Scientist: Which surface does this nanobody cover on its target, a TetR family transcriptional regulator from Pseudomonadota?

The target is: MAKTHPDVRQESRSDRVRTQILETASGLFYRNGVRAVGMEQIVAESGIAKTTIYRHFETKDALIEAFLQKEDAEFWAQWDAVVGDASGLEALDRLSLWIGNRVRRDGYRGCPQLNLAAEYADESHPARIVARAHKAEMFRRLSLLCAGQGGTDADEQAMRIALFFDGVFMSGGRLNDRDAPELVRRAVRRLAAP

The starting binder is: QLQLVETGGGLVKPGGSLRLSCVVSGFIFSNARMAWVRQAPGKELEWVSSIFPEIGVAYYEDSVKGRFTISTDNAKNTLYLQMSSLKPEDTAVYYCARLLAGPGYYVIYHWGQGTQVTVSS

The predicted pose of the binder on its target:
Amino acid sequence: MAKTHPDVRQESRSDRVRTQILETASGLFYRNGVRAVGMEQIVAESGIAKTTIYRHFETKDALIEAFLQKEDAEFWAQWDAVVGDASGLEALDRLSLWIGNRVRRDGYRGCPQLNLAAEYADESHPARIVARAHKAEMFRRLSLLCAGQGGTDADEQAMRIALFFDGVFMSGGRLNDRDAPELVRRAVRRLAAP
Amino acid sequence: QLQLVETGGGLVKPGGSLRLSCVVSGFIFSNARMAWVRQAPGKELEWVSSIFPEIGVAYYEDSVKGRFTISTDNAKNTLYLQMSSLKPEDTAVYYCARLLAGPGYYVIYHWGQGTQVTVSS
């Protein structure tokens, strides 16, 4: 069964510093792209000494990987909250409405996993591995929802919906002056049809 | 730059009500999972309630369910806890916090200075 509340613990002092570094870097990485952000900018924005940052994150690549892991975990936490105890088409409706609203948020700049993948050609990069796992997990979850509808094409339906969601995440502001939640919901319903 | 400022605590009689507020700055409030946590004298920190401000989905610890309501005003980056039917057992310092998901758990990422709630005759 899905959790009804978080397993929460208080951070240690070392955990708090690590989290401050990651939060500052994540904001900069998301807004500017990972290649455009240097360690000196993270120092300036966080107020945390460079040596302290390296103590927690040995390399910039380690920090980029942590950024994507954080985004992944937060996305699934929201996905689970949106779905709740719904299944099948009801769950797909809830997800569609949520995603349609999400891409119109002020400051939304696309899916961080896809943004990262576009910046790095090397598929073996640790952050690329996180991004690929994120999309595999989305497919797995959508397959279960599509199978719950009793159709025989669940994996194909799930792949169509996953690709459609990626297009919505990367819509580049084209949905800002539309009824994006309803547009996404109607499209997903057609994609989930036998 | 990251700040969470709690207000609204005080002394109240059993059965009374209080509304706590927390003004947040320095991060995108609507993307966060926000929480109220509390610490009674000599006790460990206890999670009270959490909410996803983007979607409005809220969760409550069993002992406060039905008595407390968490909410947000996203335009003002403000988190609220409406407390009613207060009991002496609710006496604690209440902290506003941001939660981050870790591997298999959530951690309190940031918290404020806290606001004292005392429920006493």
């Amino acid at each position: 069964m899905a959790k009804t509340h978080p397993d929460v613990r208080q951070e240690s002092r070392s955990d708090r510093v690590r989290t401050q570094i990651l939060e500052t870097a994540s904001g900069l990485f998301y807004r500017n792209g990972v290649r455009a952000v240097g360690m000196e900018q993270i120092v300036a924005e966080s107020g945390i000494a460079k040596t302290t940052i390296y103590r927690h994150f040995e390399t910039k690549d380690a920090l980029i990987e942590a950024f994507l892991q954080k985004e992944d975990a937060e996305f699934w936490a929201q996905w689970d909250a949106v779905v709740g105890d719904a299944s099948g088409l009801e769950a797909l409706d809830r997800l569609s409405l949520w995603i349609g609203n999400r891409v119109r948020r002020d400051g939304y700049r696309g899916c961080p996993q896809l943004n990262l993948a576009a910046e790095y050609a090397d598929e073996s990069h640790p952050a690329r591995i996180v991004a690929r796992a994120h999309k595999a997990e989305m497919f797995r979850r959508l397959s279960l929802l599509c199978a719950g509808q009793g159709g025989t094409d669940a994996d194909e339906q799930a792949m169509r919906i996953a690709l459609f969601f990626d297009g919505v995440f990367m819509s580049g502001g084209r949905l800002n002056d539309r009824d994006a939640p309803e547009l996404v919901r109607r499209a997903v319903r057609r994609l989930a049809a036998p | 730059q990251l700040q969470l400022v709690e207000t609204g605590g005080g002394l109240v009689k059993p059965g009374g009500s209080l509304r706590l507020s927390c003004v947040v700055s320095g991060f995108i409030f609507s993307n966060a999972r926000m929480a109220w946590v509390r610490q009674a004298p000599g006790k460990e920190l206890e999670w009270v309630s959490s909410i996803f401000p983007e979607i409005g989905v809220a969760y409550y610890e069993d002992s406060v369910k039905g008595r407390f309501t968490i909410s947000t005003d996203n335009a003002k980056n403000t988190l609220y806890l409406q407390m009613s039917s207060l009991k002496p057992e609710d006496t604690a310092v209440y902290y506003c916090a941001r939660l981050l998901a870790g591997p298999g758990y959530y951690v309190i990422y940031h918290w404020g200075q806290g606001t004292q709630v005392t429920v006493s005759s």

Colleague: It covers the N-terminal loop and neighboring helices. All structures and effects here are computed, with none measured experimentally. Numbering runs sequentially along each chain, without an antibody scheme. Each mutant is built on and compared with the reference, the best design so far.

Scientist: Do aspartate in place of Leu99 and proline in place of Val107, both in CDR3, weaken or strengthen the binder's grip?

Colleague: Neither, the predicted grip is essentially unchanged. Position 99 gives up target Pro6 and Val8, while 107 moves from target Glu11 to Arg9. The binder shifts and gains contacts elsewhere, which may compensate.

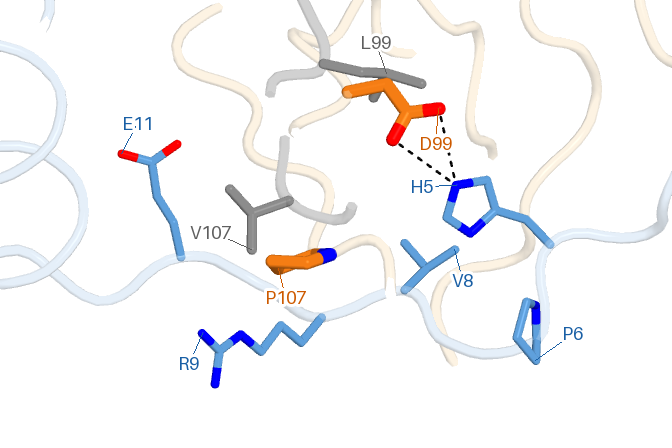
Aspartate replacing Leu99 and proline replacing Val107, with old side chains gray, new ones orange, and target Pro6, Val8, Arg9 and Glu11 blue. Here and below, any dashes link polar atoms that lie close in one sampled model; the text goes by what most predictions agree on, which may be fewer bonds.

Scientist: Would tyrosine in place of Val107 give me a better binder?

Colleague: No, an equivalent one is predicted. Tyrosine stays against target Glu11 and hydrogen-bonds to Thr19, but binder Arg98 loses its salt bridge to target Glu74, perhaps cancelling the gain.

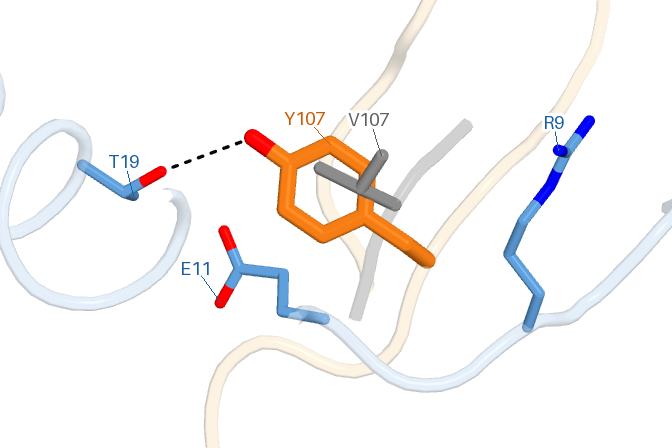
Tyrosine replacing Val107, with target Arg9, Glu11 and Thr19.

Scientist: Rate tyrosine in place of CDR2's Phe52, with leucine in place of CDR3's Tyr109: helps, hurts, or neutral?

Colleague: Hurts, by prediction. Phe52 lies against target Ala77, Gln78 and Ala81. Tyr109 covers target Thr19, Gln20 and Glu23 and hydrogen-bonds to Thr19's backbone. The mutant cannot be placed reliably, and neither substitution can be singled out.

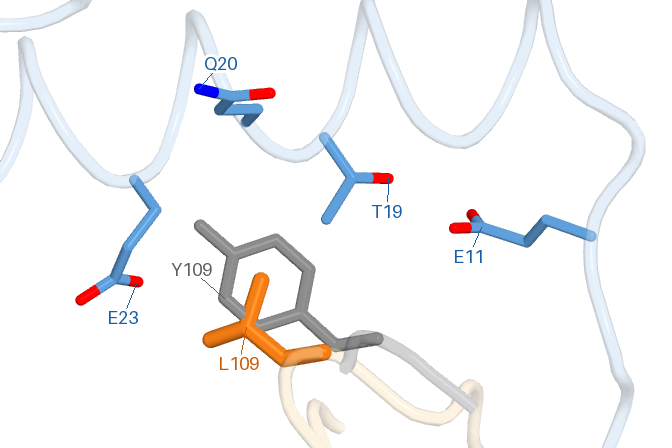
Leucine replacing Tyr109, with target Thr19, Gln20 and Glu23.

Scientist: Does glutamine in place of Tyr109 weaken or strengthen the grip?

Colleague: Neither, as modelled. Glutamine leaves target Gln20 and Glu23 but touches and hydrogen-bonds to Glu11 and Thr19, so the ring seems dispensable.

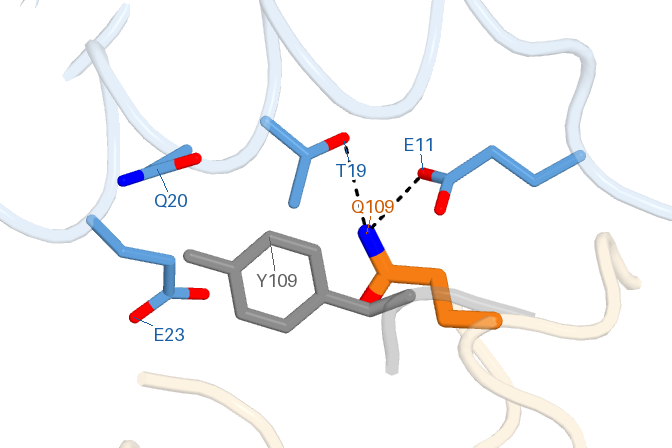
Glutamine replacing Tyr109, with target Glu11, Thr19, Gln20 and Glu23.

Scientist: Would ordering alanine in place of Phe52 get me a better binder?

Colleague: No, a worse one is expected, with no dependable bound arrangement. A methyl group probably cannot cover the helical patch at target Ala77, Gln78 and Ala81 as the ring does.

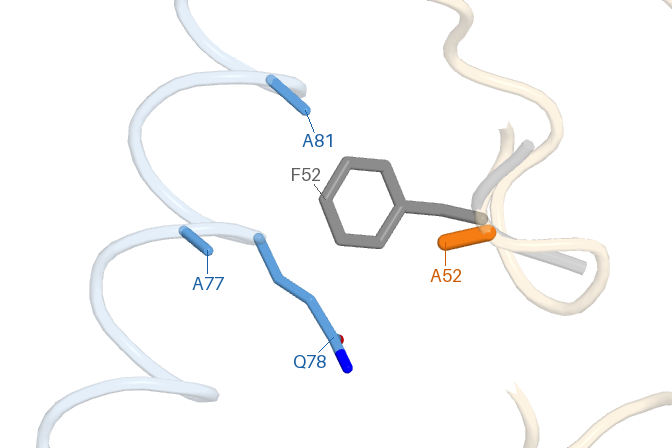
Alanine replacing Phe52, with target Ala77, Gln78 and Ala81.

Scientist: How do you rate threonine in place of Glu54 with lysine in place of Ile55, both in CDR2?

Colleague: They hurt predicted binding. In the reference, Glu54 forms salt bridges with target Arg102 and Arg105, and Ile55 nestles against target Ala81, Val82 and Trp98. The mutant's placement is uncertain; removing the acid, putting charge on a hydrophobic patch, or both could be responsible.

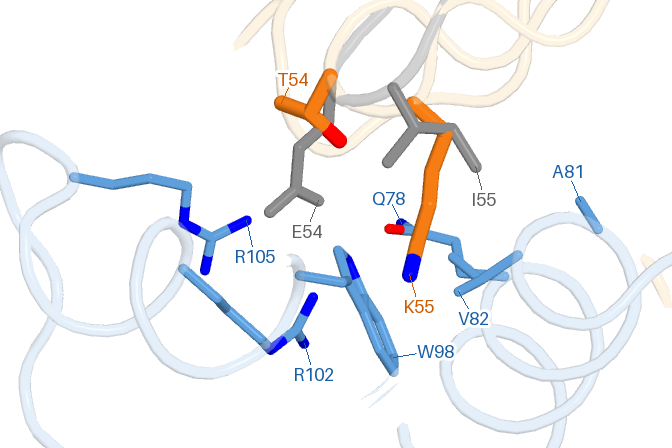
Threonine replacing Glu54 and lysine replacing Ile55, overlaid on the reference pose, with target Val82, Trp98, Arg102 and Arg105.

Scientist: Does arginine in place of Tyr109 loosen or tighten the hold?

Colleague: Neither, the computed hold is similar. Arginine touches target Thr19 and forms a salt bridge with Glu11. Possibly offsetting that, binder Asn31 loses a backbone hydrogen bond with target Gln78, and framework Trp111 leaves target Gln10.

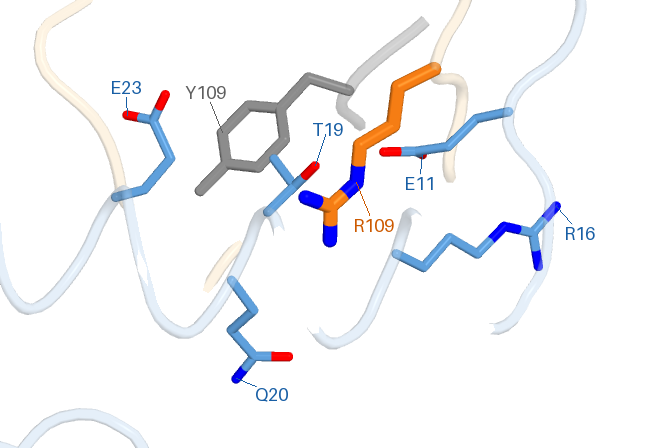
Arginine replacing Tyr109, with target Glu11, Thr19 and Glu23.

Scientist: Would histidine in place of Phe52 make a better binder?

Colleague: No, the prediction is a worse one, without a trustworthy pose. Histidine keeps a ring but is smaller and more polar, which may suit target Ala77 and Ala81 poorly.

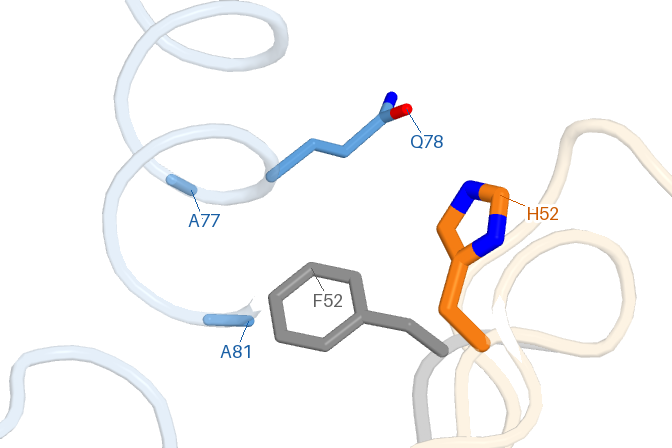
Histidine replacing Phe52, with target Ala77, Gln78 and Ala81.

Scientist: Rate arginine in place of Leu100 with alanine in place of Tyr105, both in CDR3.

Colleague: The pair is predicted to hurt. Leu100 only grazes target Thr19 and Glu74, whereas Tyr105 rests on target Arg9 and hydrogen-bonds to it. Alanine's side chain cannot make that bond, but with two changes and no reliable structure, the cause stays open.

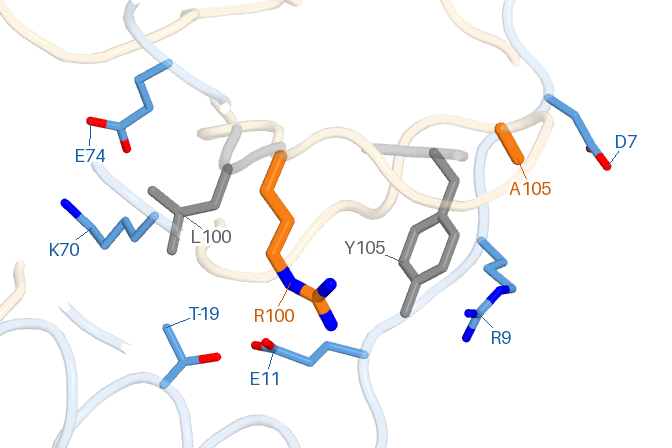
Arginine replacing Leu100 and alanine replacing Tyr105, with target Arg9, Thr19 and Glu74.

Scientist: Does leucine in place of CDR3's Gly102 weaken or strengthen the grip?

Colleague: It strengthens the predicted grip greatly, and this mutant becomes the reference. Glycine has no steady contact, and leucine merely brushes target Glu11 and Ala73, which hardly explains the gain. Leucine may instead restrict the flexible loop and settle its neighbors: binder Leu100 now meets target Lys70, binder Ala101 meets target Glu74, and binder Arg98 no longer sits near Lys70's like charge. Binder Asn31 gains packing on target Arg105 but loses its bond to Gln78, and binder Glu54 loses its bridge to target Arg102.

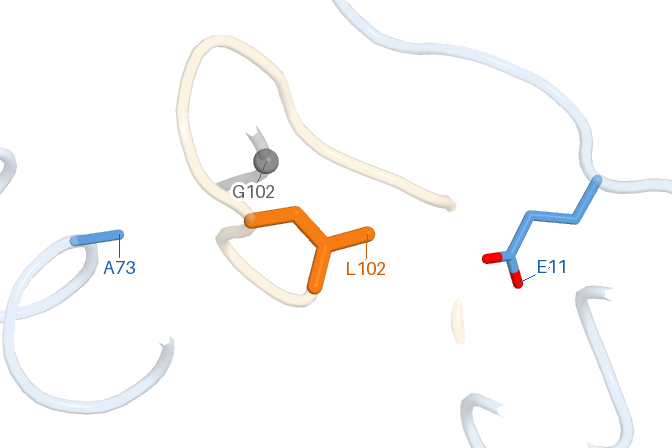
Leucine replacing Gly102, with target Glu11 and Ala73.

Scientist: Would arginine in place of Val107 give me a better binder than I have now?

Colleague: No, a worse one is predicted. Arginine keeps target Glu11 and adds a salt bridge to Asp15. However, binder Leu100 leaves target Lys70 and binder Arg98 is near that positive charge again, which may outweigh the new pairing.

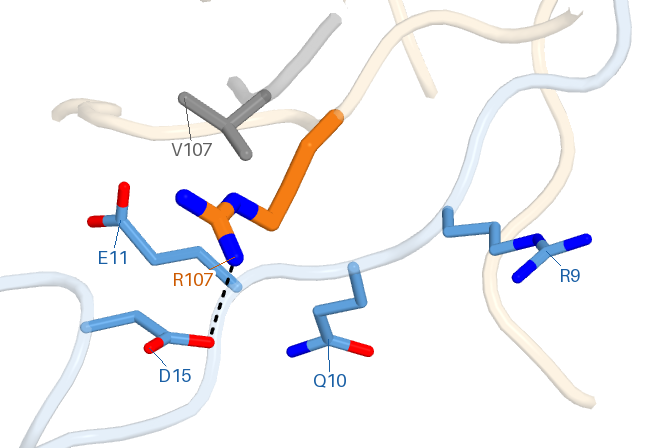
Arginine replacing Val107, with target Glu11 and Asp15.

Scientist: In CDR1, does threonine in place of Ile28 with glutamate in place of Asn31 help, hurt, or neither?

Colleague: It helps, as computed, and both enter the reference. Ile28's faint contact with target Asp106 disappears, while Glu31 stays against target Arg105 and adds a salt bridge. That charge pairing is a plausible reason, though neither substitution is tested alone.

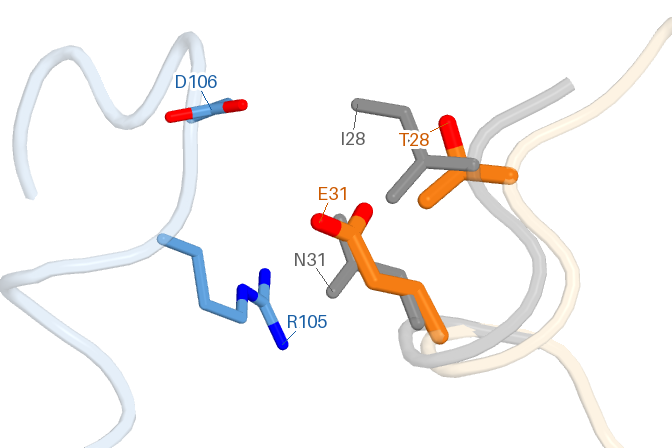
Threonine replacing Ile28 and glutamate replacing Asn31, with target Arg105 and Asp106.

Scientist: Do leucine in place of Phe52 and proline in place of CDR3's Ala101 weaken or strengthen the grip?

Colleague: They weaken the predicted grip severely, leaving no credible pose. Leucine lacks the flat ring covering target Ala77, Gln78 and Ala81, and proline could distort the loop where Ala101 meets target Ala73 and Glu74. Either or both may matter.

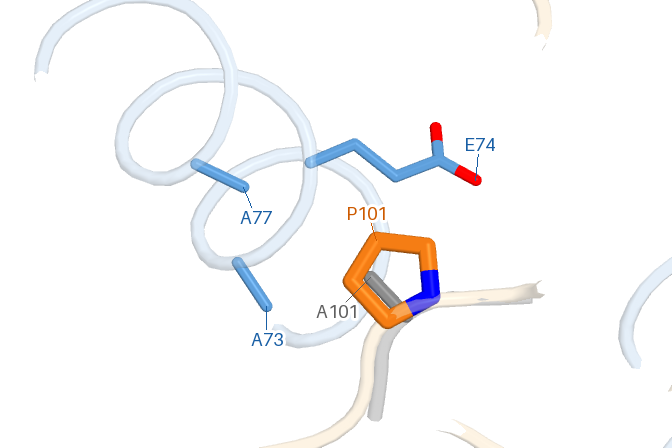
Proline replacing Ala101, with target Ala73, Glu74 and Ala77.

Scientist: Would ordering leucine in place of Tyr109, by itself, give me a better binder?

Colleague: Yes, a better one is predicted, and it becomes the reference. Leucine keeps target Glu23 but loses Thr19 and Gln20, and binder Ile108 loses its backbone hydrogen bond to target Arg9. These contacts do not explain the improvement. The result casts suspicion on tyrosine at 52 in the earlier pair, although the reference has since changed.

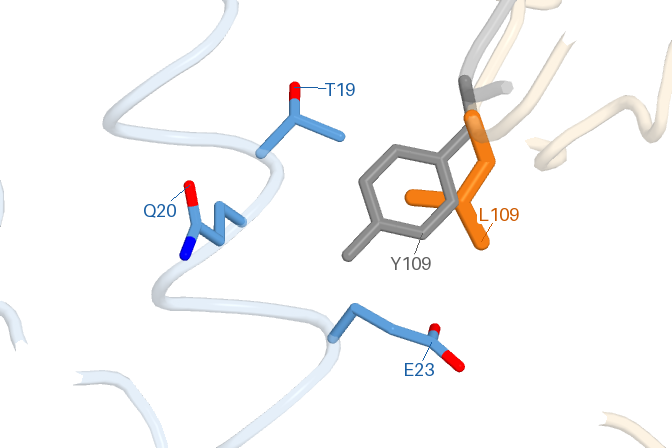
Leucine replacing Tyr109, with target Thr19, Gln20 and Glu23.

Scientist: Rate tryptophan in place of CDR3's Tyr106: helps, hurts, or neutral?

Colleague: Neutral, by prediction, so tyrosine stays. Both rings lie on target Pro6 and Val8, and both residues bond backbone to backbone with target Asp7 and Arg9. Tryptophan also reaches target Ala77, apparently to little effect.

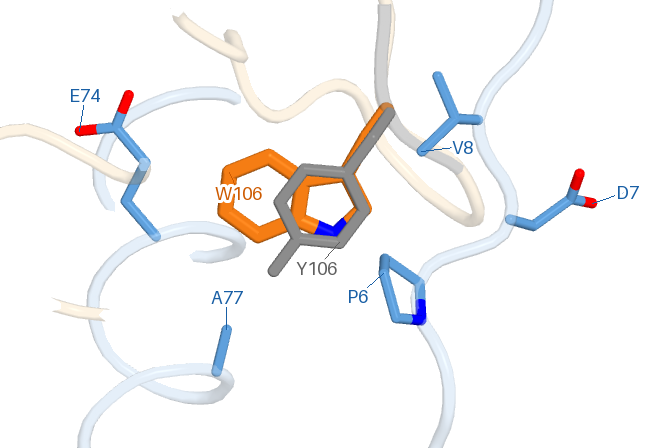
Tryptophan replacing Tyr106, with target Pro6, Asp7, Val8 and Ala77.

Scientist: Which design is best overall?

Colleague: The one carrying Thr28, Glu31, Leu102 and Leu109, which has a confidently modelled interface and is predicted to bind far better than the start.

Its sequence is: QLQLVETGGGLVKPGGSLRLSCVVSGFTFSEARMAWVRQAPGKELEWVSSIFPEIGVAYYEDSVKGRFTISTDNAKNTLYLQMSSLKPEDTAVYYCARLLALPGYYVILHWGQGTQVTVSS

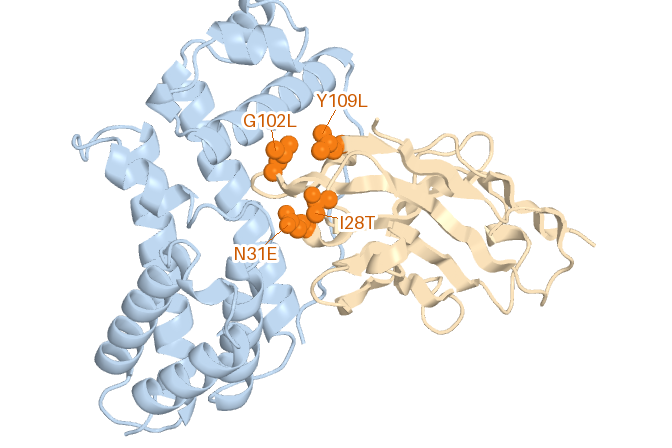
The whole final complex, with the target pale blue, the binder pale orange and side chains that differ from the start as orange spheres.

Scientist: What does this target want from a binder?

Colleague: On the helices, the predictions favor hydrophobic cover: binder Phe52 over target Ala77 and Ala81, and binder Ile55 against target Val82 and Trp98. They favor complementary charges too, with binder Glu54 and Glu31 by target Arg105, though only Glu54 keeps its salt bridge in the final model, and binder Arg98 paired with target Glu23.

Along the target's N-terminal loop, binder Trp47, Leu99, Tyr106 and Ile108 supply nonpolar surface, and position 106 adds backbone hydrogen bonds with either tyrosine or tryptophan. Leucine is favored at binder positions 102 and 109, although 109 also tolerates polar side chains.

The predictions argue against alanine or histidine at 52, and against arginine at 107 despite its salt bridge. They also disfavor the pairs Thr54 with Lys55, Arg100 with Ala105, and especially Leu52 with Pro101. Every mutant that replaces Phe52 fares worse, so that ring is the clearest one to keep.